Our target is an acylphosphatase from Acidobacteriota, a small enzyme that hydrolyses acyl phosphates.

Here is its sequence: MCYHAALKPIARRYFVRGVVQGVGFRYYVQRHASELGIRGYTRNLEDGRVEVYATGSPRAMAELEGLLAKGPMRSSVRGVEAVEAALVEYKSFRIER

And here is our starting design, a helical minibinder of 79 residues: MSLAEEHLEDLREIVAEAREYLRNPARARQMEPVFRATVRLILENAREEVEDPEEYRRAREEILRIYREVERELREAMQ

In silico complex, binder last:
């Protein structure tokens, strides 16, 4: 039996800063995460950042990271901090309040 | 603020973005599928989060009313 990183989901938490709240960021993330099979959540933080907790294949996660750096049309992403996170099982990707 | 009202606030944010795309046919064509997909997600999230069936039904009706209005605007701008 062979275990590969590509066969196990990875979990990360992202903190997105810039002009990222009030611009449809959370729904942009939910839409793309769902298309990629990524599970987790996104929410607005009181300090103006957007938090994204995501689990998925390494390939899907790499795609998500590019999408987070780009953001939707009205956003201006100034940075994305990524940290390792514990794997927590979610059934879908949701917006949290 | 109720969870139903929070979803309506989210919708207003999305509407404001969509309306910036009404300036020409190419931009409207770009935004229409995104707007439609995003409103579907708002409806799905509201269905899961708003526990009171009557509150959900009223929110869904208002979301759909606004959706149909903005969708018509986008379709007209696409011509």
């Amino acid at each position: 039996m062979c275990y590969h990183a590509a066969l196990k989901p990875i979990a990360r938490r992202y903190f997105v800063r810039g002009v990222v709240q009030g611009v449809g960021f959370r729904y942009y993330v939910q839409r793309h995460a769902s298309e990629l099979g990524i599970r987790g959540y996104t929410r607005n933080l009181e300090d103006g950042r957007v938090e994204v907790y995501a689990t998925g294949s390494p390939r899907a996660m790499a795609e998500l990271e590019g999408l987070l750096a780009k953001g939707p049309m009205r956003s201006s992403v100034r940075g994305v901090e990524a940290v390792e996170a514990a794997l927590v099982e979610y059934k879908s990707f949701r917006i949290e309040r | 603020m109720s969870l139903a009202e929070e979803h309506l606030e989210d919708l207003r944010e999305i509407v404001a973005e969509a309306r910036e795309y009404l300036r020409n046919p190419a931009r409207a064509r770009q935004m229409e599928p995104v707007f439609r997909a995003t409103v579907r997600l708002i409806l799905e999230n509201a269905r899961e989060e708003v526990e009171d069936p009557e509150e959900y039904r009223r929110a869904r009706e208002e979301i759909l009313r606004i959706y149909r209005e903005v969708e018509r605007e986008l379709r007209e701008a696409m011509q």

The site on the target is rich in arginine. Arg26, Tyr27, Gln30 and Arg31 lie on a helix, Arg94 and Ile95 lie on a strand, and loops supply Gly22, Val23, Gly24, Met73, Arg74 and Arg97. The binder meets this surface with its first two helices.

Every structure and binding outcome here is a computed prediction, and none comes from an assay. Each design is made from the best design so far and compared with it.

## Design 1: E20K and V34A

We begin with E20K and V34A, together a large predicted loss. In the binder's first helix, Glu20 forms a salt bridge with target Arg74, which Lys20 only grazes. In the second, Ala34 gives up valine's faint contact with target Arg31. Binder Glu13 and Glu49 also lose polar contacts. Charge repulsion may contribute, but we cannot separate the swaps.

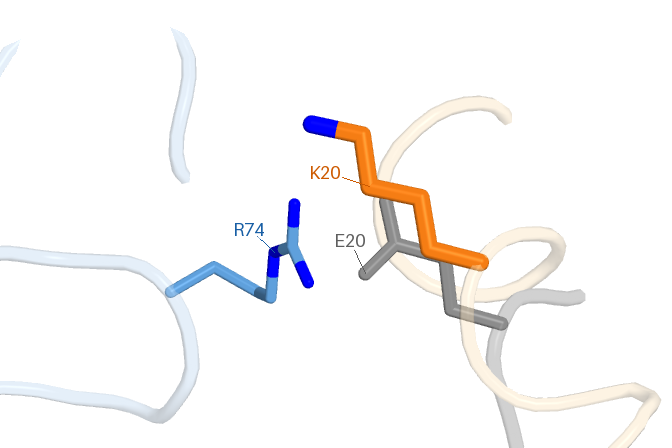
E20K beside target Arg74, with the old side chain gray, the new one orange and the target residue blue. Only one of the repeated predictions is pictured each time, with dashes for its possible hydrogen bonds; the description keeps to bonds found in a majority of the models.

## Design 2: I42L

I42L is predicted to be tolerated, with no real change. Either side chain rests against target Tyr27 from the second helix. Elsewhere, binder Thr38 gains a hydrogen bond to target Arg31, while binder Glu20 loses its salt bridge. We keep isoleucine.

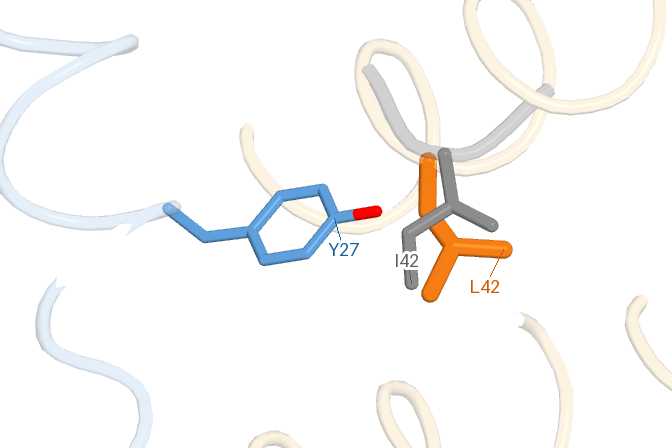
I42L next to target Tyr27.

## Design 3: E13D

Shortening an acid in the first helix, E13D, is expected to leave affinity about the same. Aspartate still lies against target Gly22, and a backbone hydrogen bond with target Arg74 replaces one to target Gly24, perhaps an even trade. Glutamate stays.

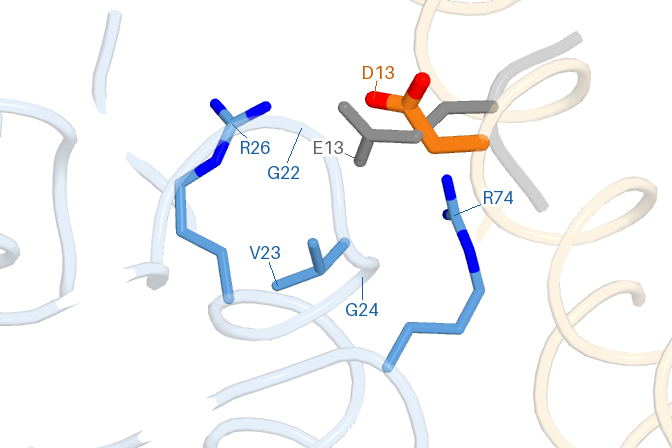
E13D among target Gly22, Val23, Gly24, Arg26 and Arg74.

## Design 4: E6R

E6R is expected to reduce affinity. Early in the first helix, binder Glu6 pairs with target Arg97, whereas the new arginine hardly meets it. Putting one positive charge near another is a plausible cause.

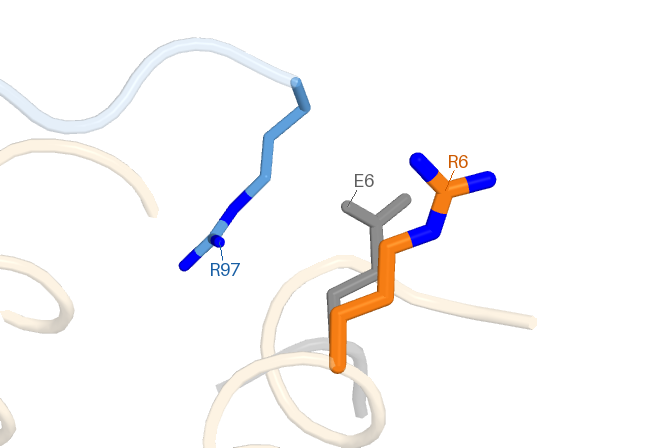
E6R with target Arg97.

## Design 5: E13F and L41F

Two phenylalanines, E13F and L41F, are predicted to be very damaging. Binder Phe13 loses the hydrogen bond to target Gly24 but adds packing against Val23 and Arg74, and binder Phe41 adds target Tyr27 to its neighbours. Meanwhile, binder His7 and Asp10 change partners, both losing their bonds to target Arg97. The added bulk may disturb that polar network, though either swap could be responsible.

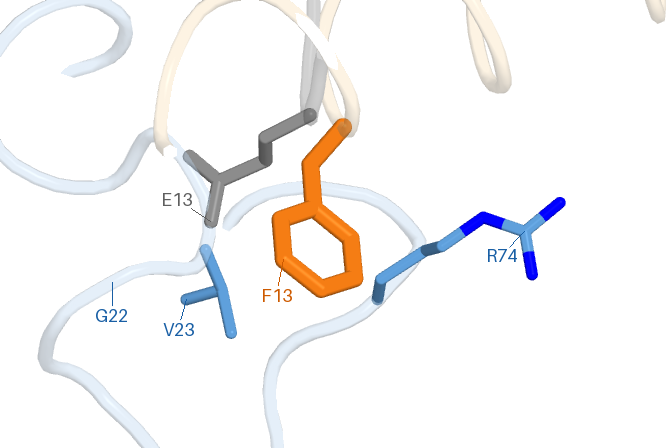
E13F with target Gly22, Val23 and Arg74, the old binder laid onto the new pose.

## Design 6: L3T

Near the binder's amino terminus, L3T has a neutral predicted effect. Leucine brushes target Arg97, and threonine makes no lasting contact. Notice that binder Glu6 and His7 also lose their bonds to Arg97, so those bonds appear dispensable here. The starting sequence remains the best design so far.

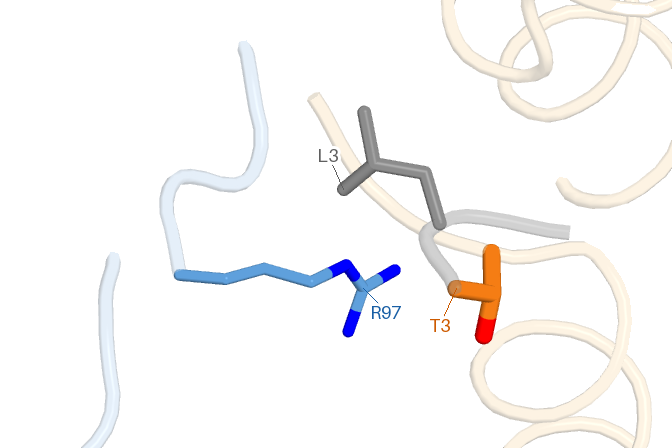
L3T near target Arg97.

## Design 7: E49D

E49D is expected to enhance affinity. In the second helix, binder Glu49 forms a salt bridge with target Arg97, while the shorter Asp49 pairs with target Arg94. Since binder Glu6 and Asp10 already engage Arg97, this may distribute the negative charge more usefully. We carry E49D forward.

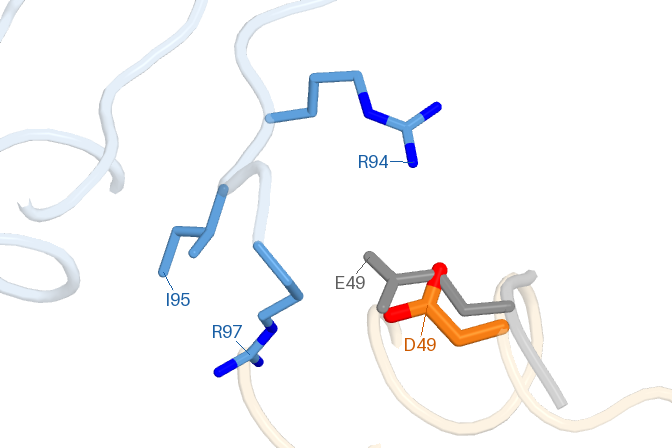
E49D alongside target Arg94, Ile95 and Arg97.

## Design 8: D10R

With D10R, the design is expected to be a far weaker binder. From the first helix, Asp10 bridges target Arg26 and Arg97, and both hydrogen bonds to and lies against target Tyr27. With arginine, the binder cannot be placed reliably at all, plausibly because a long, positive side chain is unwelcome between two arginines.

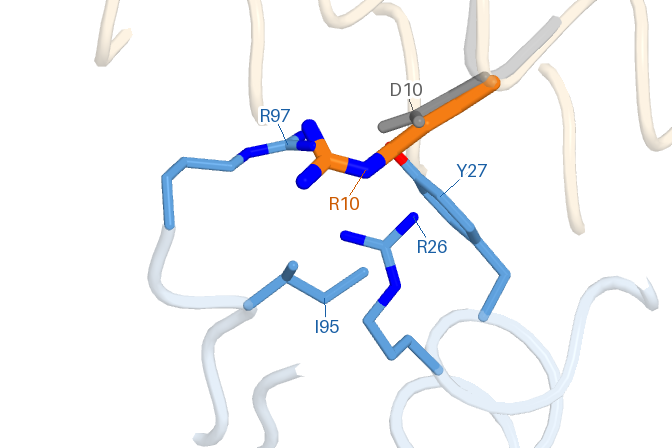
D10R with target Arg26, Tyr27, Ile95 and Arg97, the variant laid onto the earlier design's pose.

## Design 9: L41I

L41I brings a large predicted loss. Binder Leu41, in the second helix, nestles against target Gln30 and Arg31, but isoleucine contacts target Tyr27 instead. New packing between binder Ala16 and target Arg74 does not compensate. Leucine and isoleucine are the same size, so where the side chain branches seems to matter.

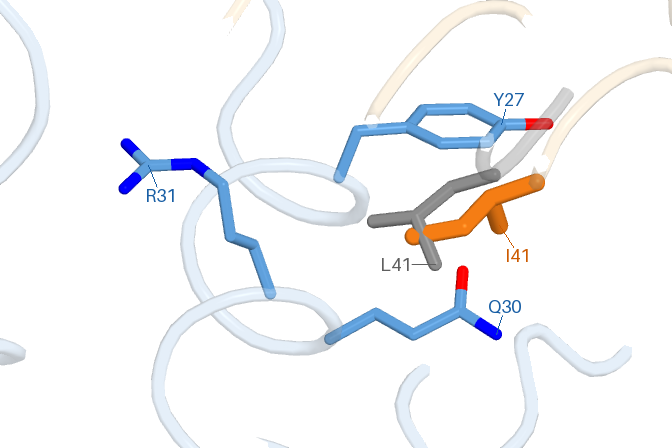
L41I facing target Tyr27, Gln30 and Arg31.

## Design 10: E6K and N45T

For E6K with N45T, the predicted effect is strongly negative. Binder Lys6 has no stable contact to replace the salt bridge with target Arg97. Binder Thr45 loses asparagine's hydrogen bond to target Gln30 and just skims target Met73. The whole binder sits differently, and we cannot assign that to either swap alone.

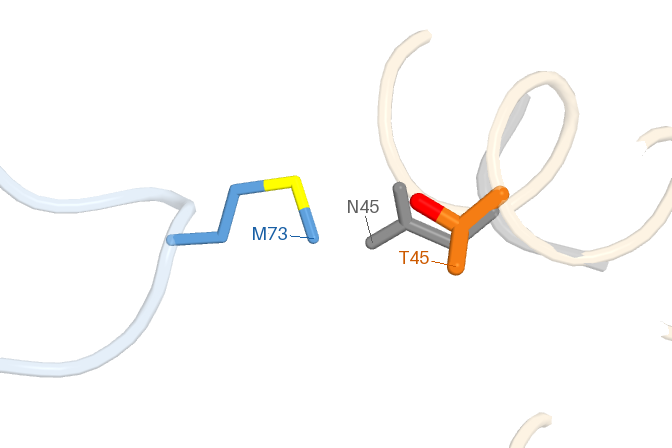
N45T with target Met73, the old binder laid onto the new pose.

## Design 11: D10L

D10L is expected to reduce affinity sharply. Leucine can make neither aspartate's salt bridges nor its hydrogen bond, and again no dependable binding arrangement emerges. Both a neutral and a positive replacement fare badly, which suggests the acid itself matters.

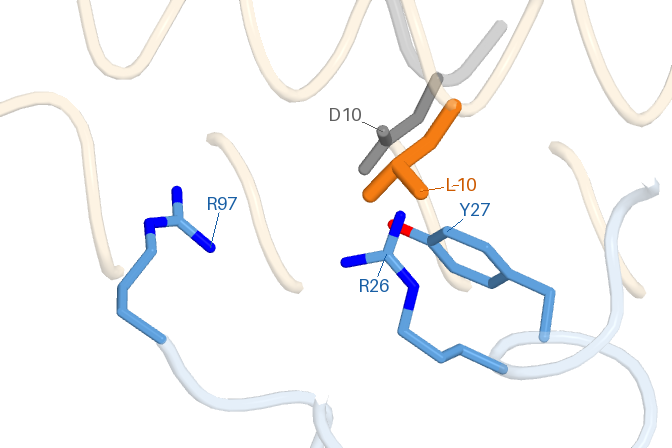
D10L with target Arg26, Tyr27 and Arg97.

## Design 12: A37P

A37P is predicted to be highly damaging. Alanine and proline both make only glancing contact with target Arg31, so the contacts do not explain this. Proline lacks a backbone amide hydrogen and may distort the binder's second helix.

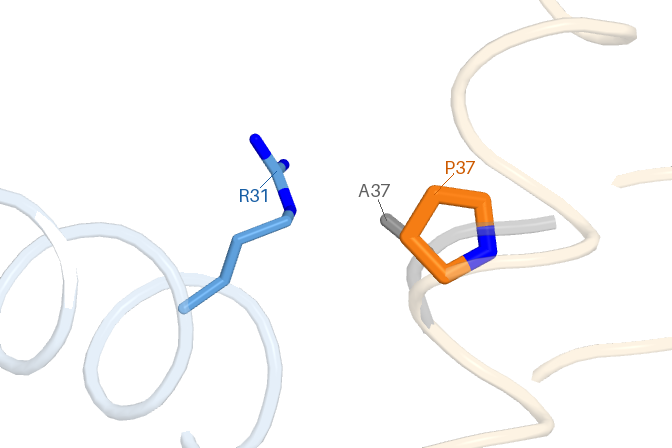
A37P near target Arg31.

## Design 13: E6D and E20L

The design carrying E6D and E20L is expected to be a weaker binder. Its Asp6 keeps the charge but scarcely reaches target Arg97, and its Leu20 lies against target Met73 and Arg74 without glutamate's charge pairing. Each swap removes a salt bridge, and their shares of the loss are unknown.

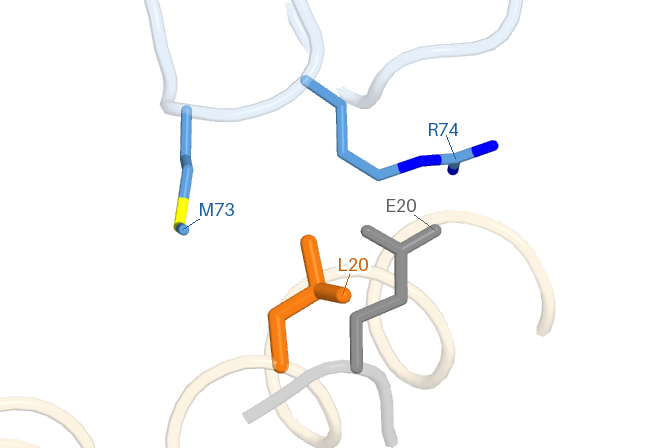
E20L beside target Met73 and Arg74.

## Design 14: H7Q and E17F

Combining H7Q and E17F in the first helix gives a large predicted loss. Binder Gln7 loses histidine's hydrogen bond to target Arg97. Binder Phe17 keeps glutamate's contact with target Arg74 and adds Met73. The cost could lie with the glutamine, the bulky ring or both.

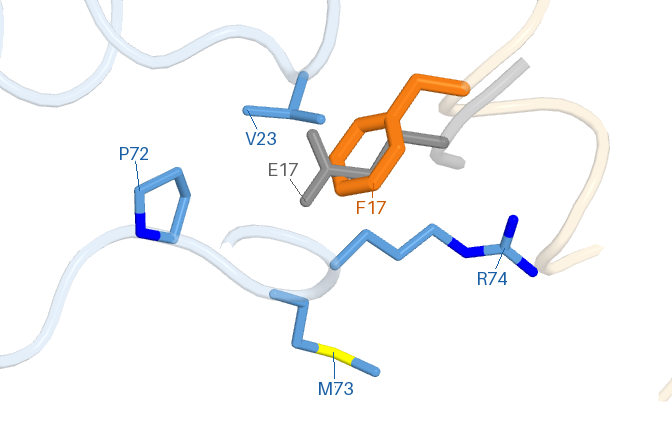
E17F among target Val23, Pro72, Met73 and Arg74.

## Design 15: E20A

E20A is predicted to be tolerated, leaving affinity essentially unchanged. Alanine gives up both the packing and the salt bridge with target Arg74. That pairing seems to add little, perhaps because water competes well for both charges. The best design so far retains Glu20.

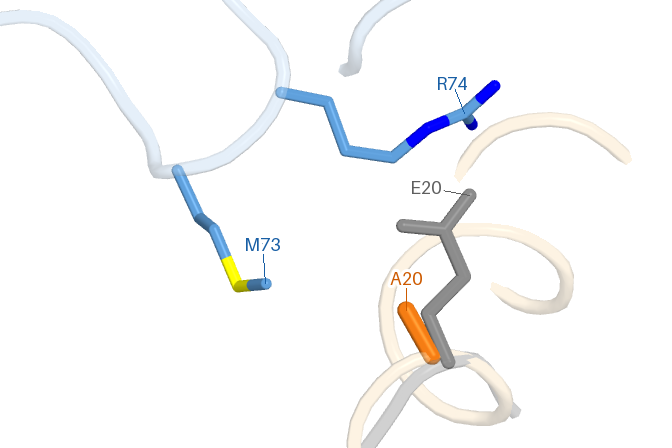
E20A with target Met73 and Arg74.

## Design 16: E17I

E17I is predicted to be advantageous. Binder Glu17 leans on target Arg74 without forming a salt bridge. Isoleucine preserves that contact and also reaches target Val23, so a hydrophobic side chain probably suits this patch better. E17I joins E49D in the best design so far.

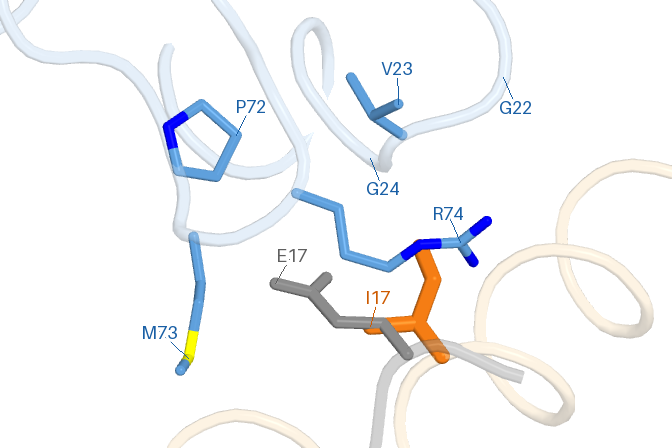
E17I among target Gly22, Val23, Gly24, Pro72, Met73 and Arg74.

## Design 17: Y21Q and L74F

Y21Q with L74F yields a predicted gain. In the first helix, binder Tyr21 rests on target Met73, which glutamine only brushes. The binder's own position 74, in its third helix, has no sustained target contact before or after. The contacts do not explain the gain, and neither swap is tested alone. We keep both.

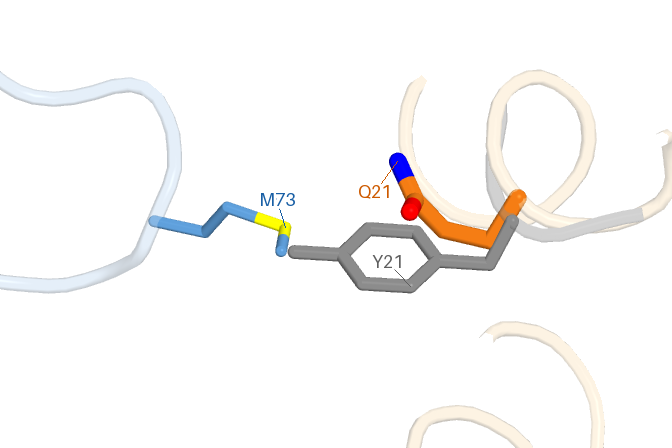
Y21Q beside target Met73.

## What this target wants

The best design overall carries E17I, Y21Q, E49D and L74F. It is expected to be a much stronger binder than the start, and its interface is predicted with confidence.

Here is its sequence: MSLAEEHLEDLREIVAIAREQLRNPARARQMEPVFRATVRLILENAREDVEDPEEYRRAREEILRIYREVEREFREAMQ

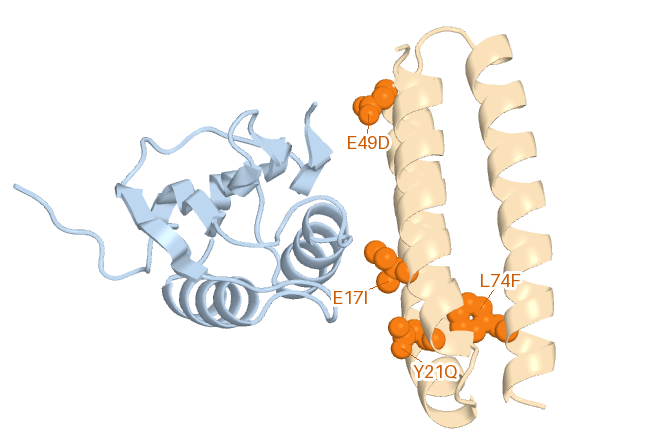
The final complex, with the target pale blue, the binder pale orange and side chains that differ from the start as orange spheres.

The predictions favor acids facing the target's Arg26, Arg94 and Arg97. Binder Asp10 is the clearest case, since both replacements leave no reliable pose. Glutamate is preferred at binder position 6, and aspartate at 49, where it joins Glu48 in pairing with target Arg94.

They also favor hydrophobic side chains of the appropriate shape: binder Ile17 against target Val23 and Arg74, and binder Leu41 against target Gln30 and Arg31. Target Tyr27 is covered by binder Thr38 and by position 42, which accepts isoleucine or leucine. Binder His7, Glu13 and Asn45 supply hydrogen bonds of less certain value, while the salt bridge from position 20 looks optional.

Finally, the predictions argue against positive charge at binder positions 6 and 10, removing the acid at 10, isoleucine at 41 and proline at 37. Extra aromatic bulk at the interface also deserves caution, although that evidence comes only from paired swaps.